# Shaping a minibinder against a PaaI family thioesterase

Our target was a bacterial PaaI family thioesterase with this sequence: MDVRTHRAIDHQRCGTPESVGEGTASVSLVPDPRMAADEHGLVHGGFVFGLADHAAMLAINEPTVVLGSAQVRLTAPVRVGQRLLATATLAERTGKRHEVDVEVRAGDTVVLTGRMTCFVPPRHVLASKTPNAPKEDTP

We began from this 68-residue minibinder: DDKIVEIDLTIDGRRARLEIEYYENGDLDIELYFFDDDDDDDDNLFLAMDIYFDKNGEPQFVFMYDVS

Here is the predicted structure of the unmutated complex.
């Protein structure tokens, strides 16, 4: 498994990569009590989103990938201790824009579905002043 | 067909190049570069701004790099 992006991410909070393929990825997480939003053990939806986003970044697996926007539905609650699996599949690409379909499951229950619009710029968005490669001319 | 348009210009006394790429699906990518004033080689370009528009003209990626 060749992980080329998000290598410093916290696996305990943002999930552990399970598979990375060409245009695909899966990431797992077992939420602990630190992710609970209340006394009932309801997991804060932000962690479910973060898990899905991690999978989407790995489905592209480019060093400079960043999230641009997302459309998601949280379709069932998540309890502390439930194992989550996020899966991501590259749906389309135009230049630096990549559209990734994501799903998060707790067992047989879908808890998140969505689409991530991601970008692969020619330089890391935090990079300091460095020359870029010249662009090719239009035919 | 995809198209690339290049425009050389001056912004605040700095030489710059605007590159516009038109995609067949209607998306548009605009990049602004500055040249290195201390370099005789015009191949040294520094990306200053990058805006990607979808087919509806909505900006989807906007980034400005520090080139001071």

Let me show you around the site. At one side, the target's Thr94, Gly95, Lys96 and Arg97 formed a positively charged turn between strands. Phe119 lay on a nearby strand, followed by a long loop containing Pro121, Pro122, Arg123, Val125 and Lys129. The binder met all this mainly with its strands 2 to 5.

Every structure here was modelled, and every statement about binding is a prediction drawn from those models rather than a measurement. Each mutant was made from the best design so far, which I'll call the parent sequence, and compared with it. Residues numbered above 68 are the target's; the rest are the binder's unless I say otherwise.

## The Thr94 turn and the Phe119 surface

With N25G+L45S+Y65F applied, predicted binding to the target was reduced. Loop residue Asn25 had hydrogen-bonded to Thr94, Leu45 had paired its backbone with Asn132, and Tyr65 had rested against Arg123 and Val125. The mutant could not be placed reliably on the target, so I can't say which replacement mattered. We kept the starting sequence.

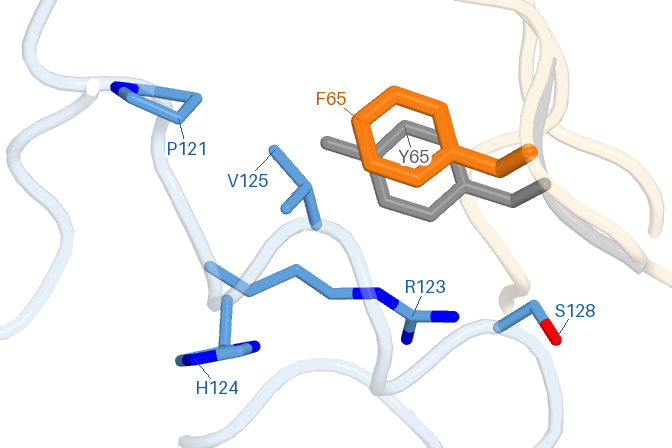
Y65F is shown near the target's Arg123, His124 and Val125, with the old side chain gray, the new one orange and target residues blue. The close-ups each come from a single predicted structure, whose polar contacts are dashed; some don't hold up in repeat predictions, and the text doesn't count them.

Following Y23N, the binder was predicted to bind much more weakly. Tyr23, on strand 2, had laid its ring over Thr94 and Gly95, and without it no dependable binding mode emerged. Glycine leaves the backbone exposed, which suits a flat ring, and a small polar asparagine probably could not cover that surface.

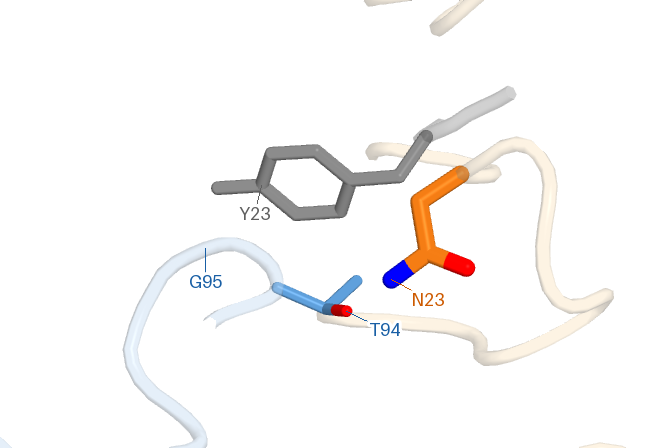
Y23N is shown beside the target's Thr94 and Gly95.

The computed effect of Q60M on binding was positive. On strand 5, Gln60 had touched only Phe119, whereas methionine lay against both Phe119 and Arg97. The binder also shifted, bringing Asp50 closer against Lys96. A flexible, nonpolar side chain plausibly suited the space between an aromatic ring and arginine's hydrocarbon stem. This became the parent sequence.

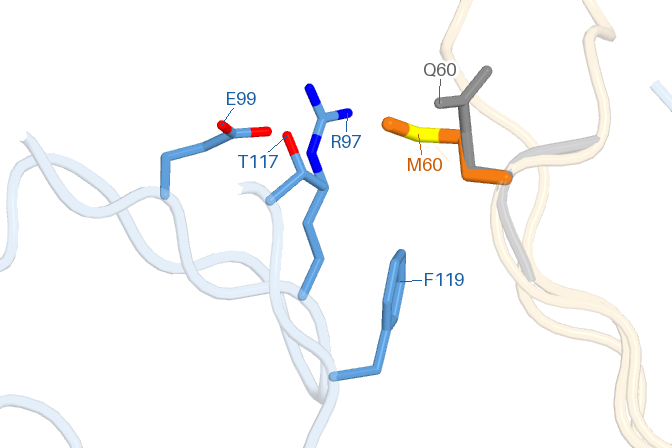
Q60M is shown near the target's Arg97 and Phe119, with the old binder laid onto the new pose.

With Y52R+E58L+F63D in place, the binder fell far short of the parent sequence in the prediction. Tyr52, on strand 4, had hydrogen-bonded to the Thr94 backbone and touched Lys96, Arg97 and Phe119. Phe63 had covered Val125, while Glu58 had no lasting partner. No trustworthy complex emerged; an arginine among positive charges and an aspartate against valine were both plausible causes.

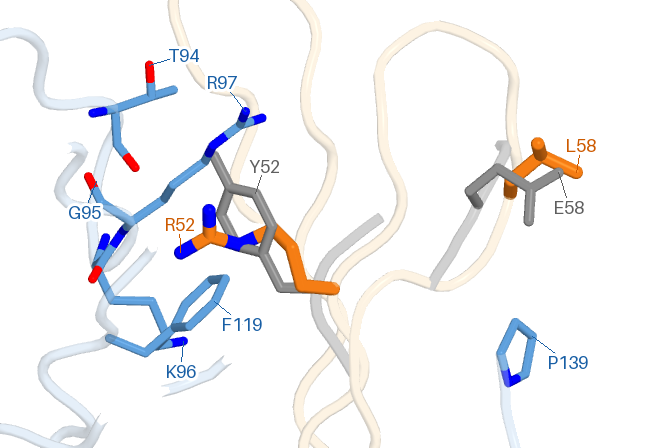
Y52R+E58L is shown on the earlier design's pose, with the target's Thr94, Lys96, Arg97 and Phe119.

## Strand 5 and its neighbors

Predicted affinity after F61L was reduced. Phe61 had spanned Phe119, Pro121 and Val125, but leucine reached only Phe119. Since both side chains are hydrophobic, this single replacement suggested that the ring's size and shape mattered.

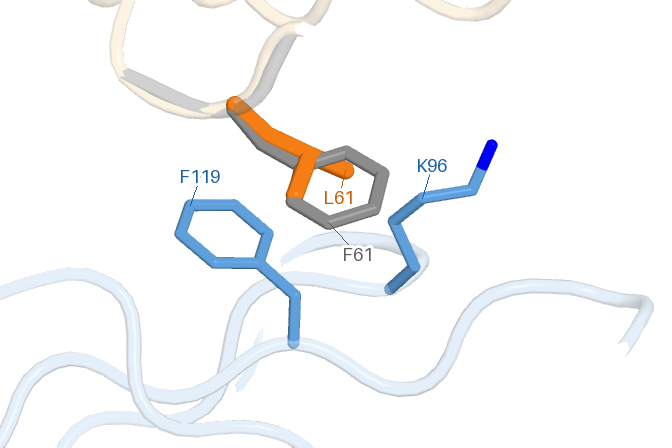
F61L is shown with the target's Lys96 and Phe119, the old binder laid onto the new pose.

With E58N+M60E+V67A applied, modelled binding weakened. Glu60 kept methionine's contacts with Arg97 and Phe119 and even added a salt bridge to Arg97. Loop positions 58 and 67 had no steady partners before or after, so the contacts did not explain the loss. Partly burying a charge may have cost more than the bridge returned.

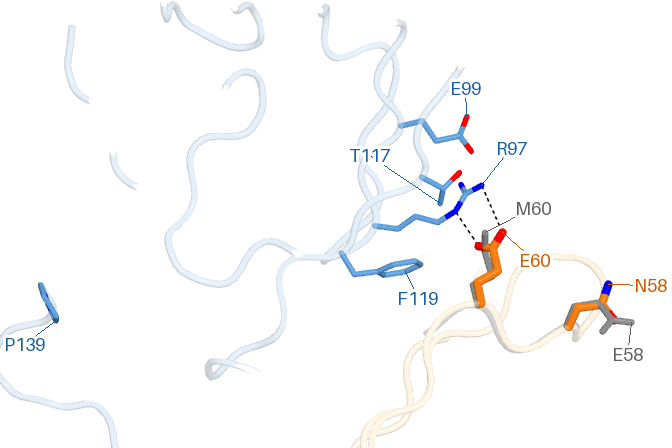
M60E+E58N is shown with the target's Arg97, Glu99 and Phe119.

Following P59A+F61E+F63I, the binder was expected to bind more weakly. Glu61 held on to Phe119 but gave up Pro121 and Val125, and Tyr52 came away from Lys96. Ile63 kept Val125 and picked up Pro121, while position 59 stayed out of the interface. Losing the ring at 61 was again a likely contributor.

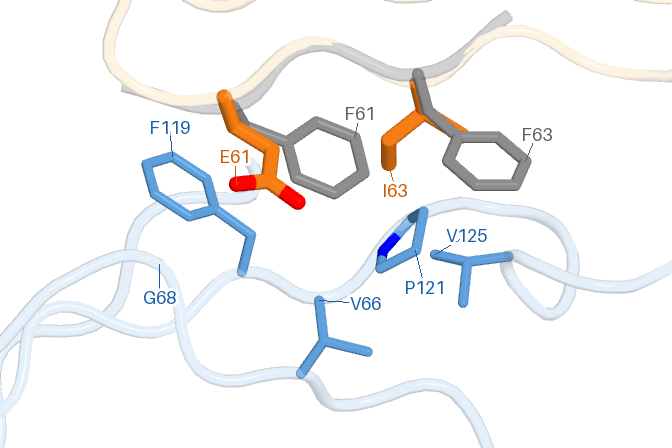
F61E+F63I is shown near the target's Phe119, Pro121 and Val125, the old binder laid onto the new pose.

The predicted effect of Y23F+D50S+F61L was negative. Phe23 still covered Thr94 and Gly95, but Ser50 only grazed Lys96, where aspartate had formed a salt bridge, and Leu61 again reached only Phe119. As the binder shifted, Phe63 gained Pro121 and Tyr52 lost Lys96. F61L had already hurt alone, so I can't judge its companions.

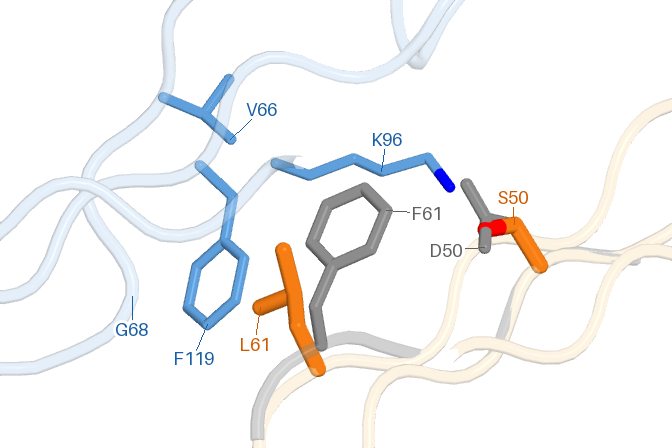
F61L+D50S is shown near the target's Lys96 and Phe119, the old binder laid onto the new pose.

## Around Lys96 and Arg97

With E31D+P59M+M64N in place, the binder was computed to underperform the parent sequence. On strand 3, the shorter Asp31 preserved glutamate's salt bridge to Lys96, and positions 59 and 64 made no persistent contact in either design. The contacts left this result unexplained.

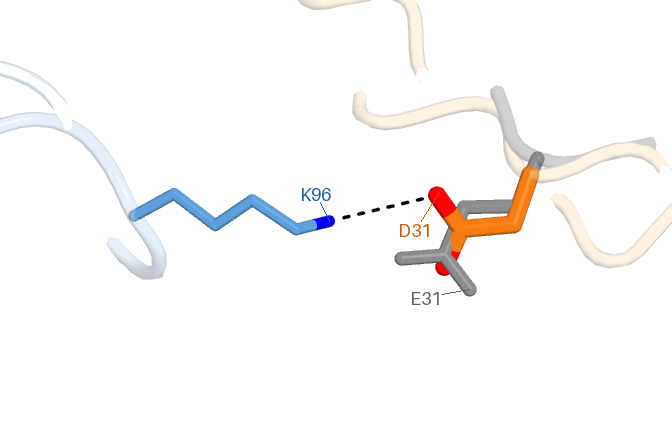
E31D is shown beside the target's Lys96, the old binder laid onto the new pose.

Expected affinity after Y23V+D29N+F63I was lower. Val23 merely brushed Thr94, Asn29 traded a salt bridge with Lys96 for a hydrogen bond and packing, and Ile63 stayed on Val125. Nearby, Asn25 and Asp27 lost their hold on Thr94, and Asp50 no longer packed against Lys96. The grip on the whole turn seemed to loosen.

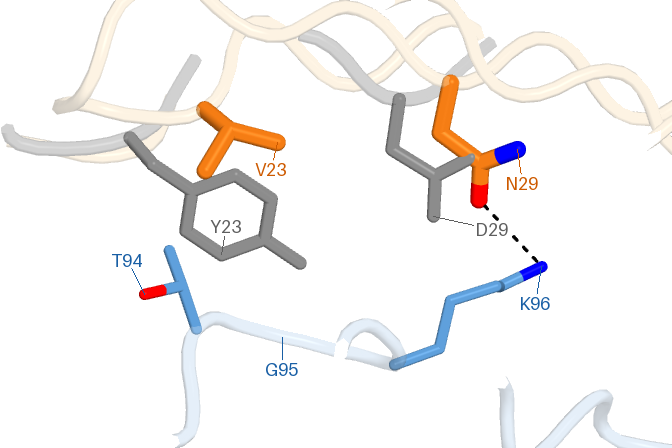
Y23V+D29N is shown against the target's Thr94, Gly95 and Lys96.

With D50Q+V62A+D66P applied, predicted binding dropped sharply. Asp50 had paired with Lys96, Val62 had no regular target contact, and Asp66 had skimmed Ser128 and Thr130. The mutant's placement was too uncertain to interpret. Lost charge, a less stable strand or a proline-constrained loop could each have contributed.

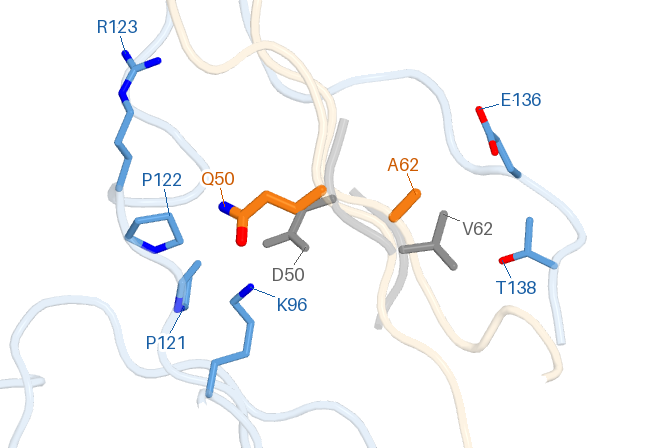
D50Q+V62A is shown on the earlier design's pose, with the target's Lys96, Pro121, Pro122 and Arg123.

Following D27S+M60E+F63G, the modelled binder bound more weakly. Ser27 lost aspartate's salt bridge to Arg97, Glu60 formed one, and Gly63 left Val125. The binder shifted, bringing Leu47 against Arg123 and Tyr52 against Thr94, but Asn25 and Tyr52 lost their hydrogen bonds to Thr94, and Asp50 its packing on Lys96. The new contacts apparently did not compensate.

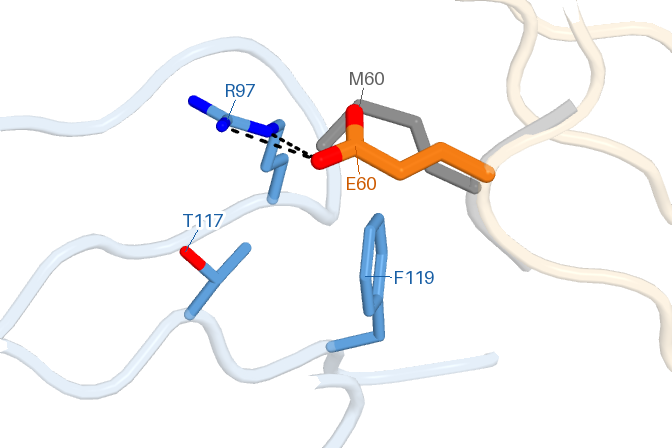
M60E is shown near the target's Arg97, Thr117 and Phe119, the old binder laid onto the new pose.

## The loop from Pro121 to Lys129

The computed effect of F61S was negative. Serine touched only Phe119, and Tyr52 slipped off Lys96. In the shifted complex, Phe63 gained the target's Val66, Phe119 and Pro121, yet this neighboring ring did not seem able to stand in for Phe61.

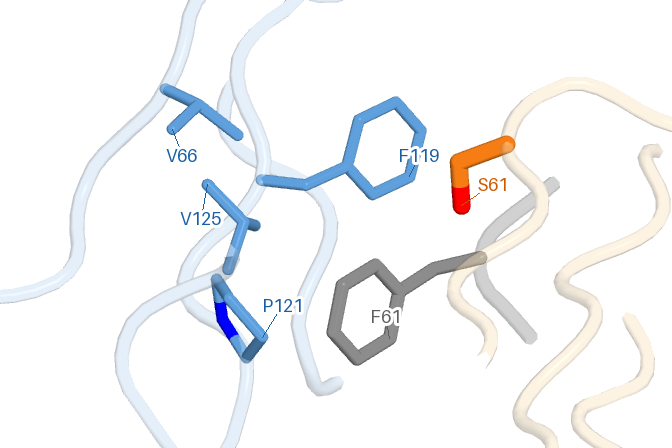
F61S is shown with the target's Val66, Phe119, Pro121 and Val125.

With E19R+L47I+F63H in place, the binder was predicted to outperform the parent sequence by a wide margin. On strand 4, Ile47 kept leucine's contact with Pro122 and added Arg123. His63 lay against Val125 as phenylalanine had, but also hydrogen-bonded to its backbone. Asp66 now settled against Ser128 and made a backbone hydrogen bond with Lys129, while position 19 remained without a steady partner.

A loop offers unpaired backbone groups, and engaging them probably helped, though no replacement was tested alone. All three joined Q60M in the parent sequence.

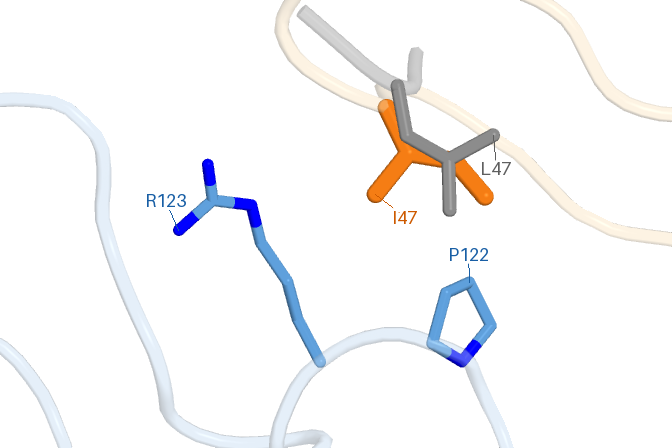
L47I is shown beside the target's Pro122 and Arg123.

Predicted affinity after Y23V+D29G+F61Y was greatly reduced. Val23 touched Thr94 but not Gly95, and Gly29 gave up the salt bridge to Lys96. Tyr61 kept the target's Val66 and Phe119 but lost Pro121. Asp27 and Asp50 also stopped packing against the turn, so the damage may have been spread over several places.

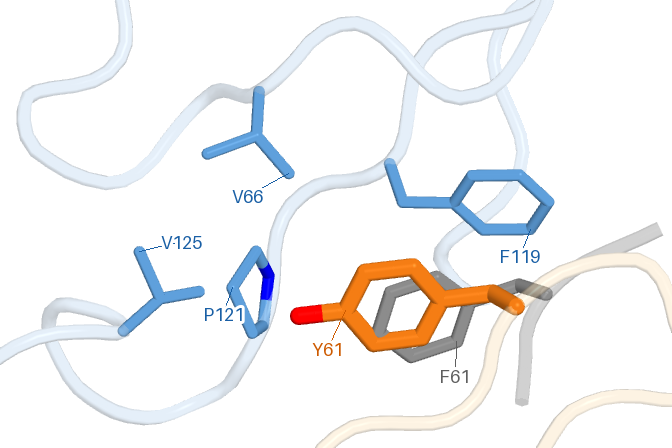
F61Y is shown with the target's Val66, Phe119, Pro121 and Val125.

With E31R applied, expected binding was reduced. Glu31's salt bridge gave way to a positive charge close to Lys96. Arginine did touch Pro122, but Asp66 lost its contacts with Ser128 and Lys129. The simplest reading was that attraction had turned into repulsion.

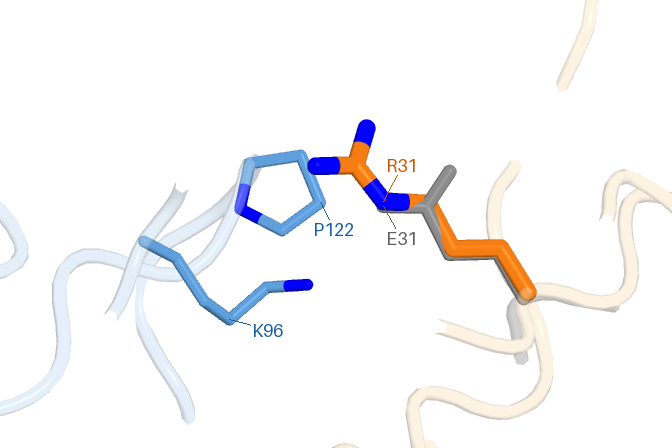
E31R is shown near the target's Lys96 and Pro122.

## Strands 2 and 4

Following Y23F+N25D+F46I, the binder was computed to bind far more weakly. Phe23 preserved the ring's contacts, and Asp25 kept its hold on Thr94 while adding a salt bridge to Arg97. However, Phe46 had rested on Lys129, whereas Ile46 only grazed Arg123, and Asp66 came off Ser128. That pointed toward the target's long loop, without isolating F46I.

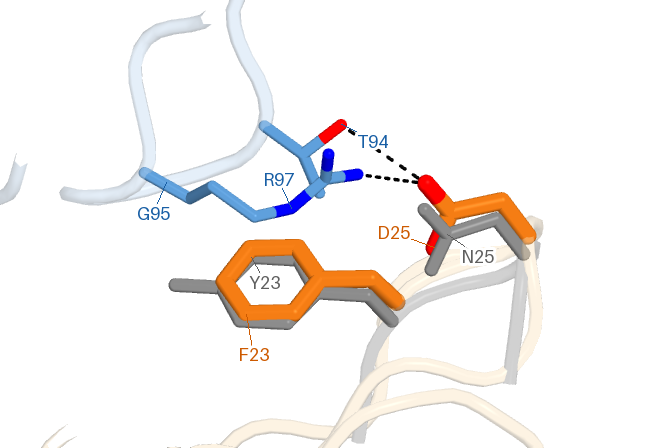
Y23F+N25D is shown with the target's Thr94, Gly95 and Arg97.

The predicted effect of Y23G+N25D+I47L was strongly negative. Tyr23 and Asn25 had held the Thr94 turn, and Ile47 had touched Pro122 and Arg123. The mutant found no convincing position on the target. This echoed Y23N, making the missing ring a reasonable suspect.

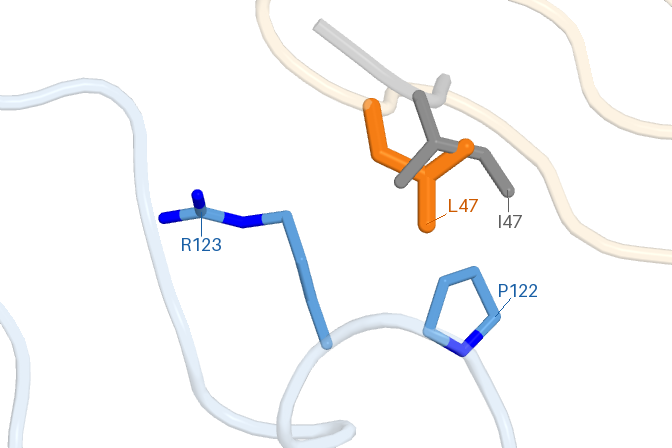
I47L is shown beside the target's Pro122 and Arg123.

With L28V+I47V+D50F in place, the binder outperformed the parent sequence in the prediction. Asp50 had engaged only Lys96; Phe50 gave up that salt bridge but lay across Lys96, Phe119, Pro121 and Pro122. Val47 retained Pro122 and Arg123, and position 28 stayed off the target. Elsewhere, Phe61 gained the target's Gly68, Tyr52 lost Lys96, and Arg19 came near that lysine's like charge.

The broader nonpolar contact probably outweighed these costs, especially as Asp29 and Glu31 still paired with Lys96, but D50F was not tested alone. All three replacements were kept.

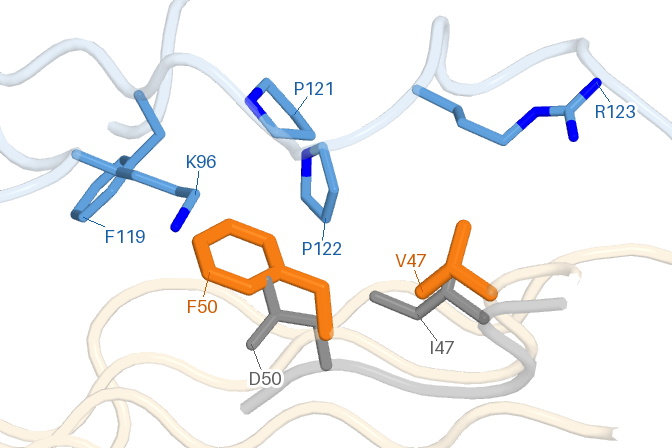
D50F+I47V is shown with the target's Lys96, Phe119, Pro121, Pro122 and Arg123.

## The whole interface

That last mutant was the best overall, predicted to bind far better than the start, with a confidently modelled interface. It carried E19R+L28V+L47V+D50F+Q60M+F63H: DDKIVEIDLTIDGRRARLRIEYYENGDVDIELYFFDDDDDDDDNLFVAMFIYFDKNGEPMFVHMYDVS

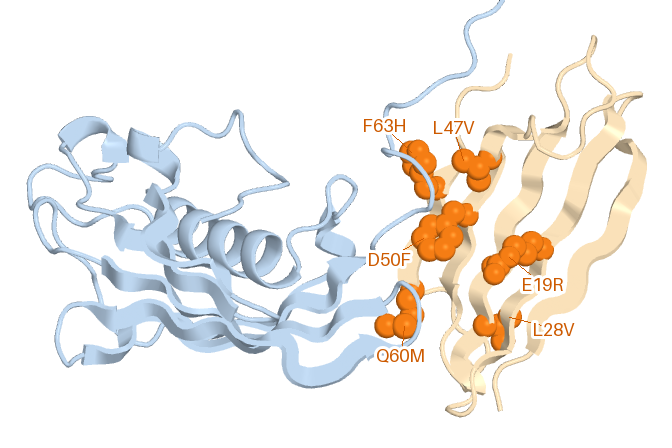
The final complex is shown with the target pale blue, the binder pale orange and side chains that differ from the start as orange spheres.

So what did this target want? At the center, the predictions favored broad aromatic and nonpolar side chains around its Phe119: Phe50, Tyr52, Met60 and Phe61, with single replacements supporting the last two. At the turn, they favored Tyr23 over Thr94 and Gly95, hydrogen bonds from Asn25 and Tyr52 to Thr94, and acidic side chains at 27, 29 and 31 facing Arg97 and Lys96. Along the long loop, they favored designs with Phe46, a branched nonpolar residue such as isoleucine or valine at 47, and His63, Tyr65 and Asp66 hydrogen-bonding to the target's backbone, although that evidence came from combined replacements and modelled contacts.

The predictions argued against giving up the rings at 23 and 61, and against a positive charge at 31. Extra salt bridges to Arg97, from positions 25 or 60, did not rescue the mutants that carried them. What they favored overall was a well-covered nonpolar center, with the acidic partners of the target's turn kept beside it.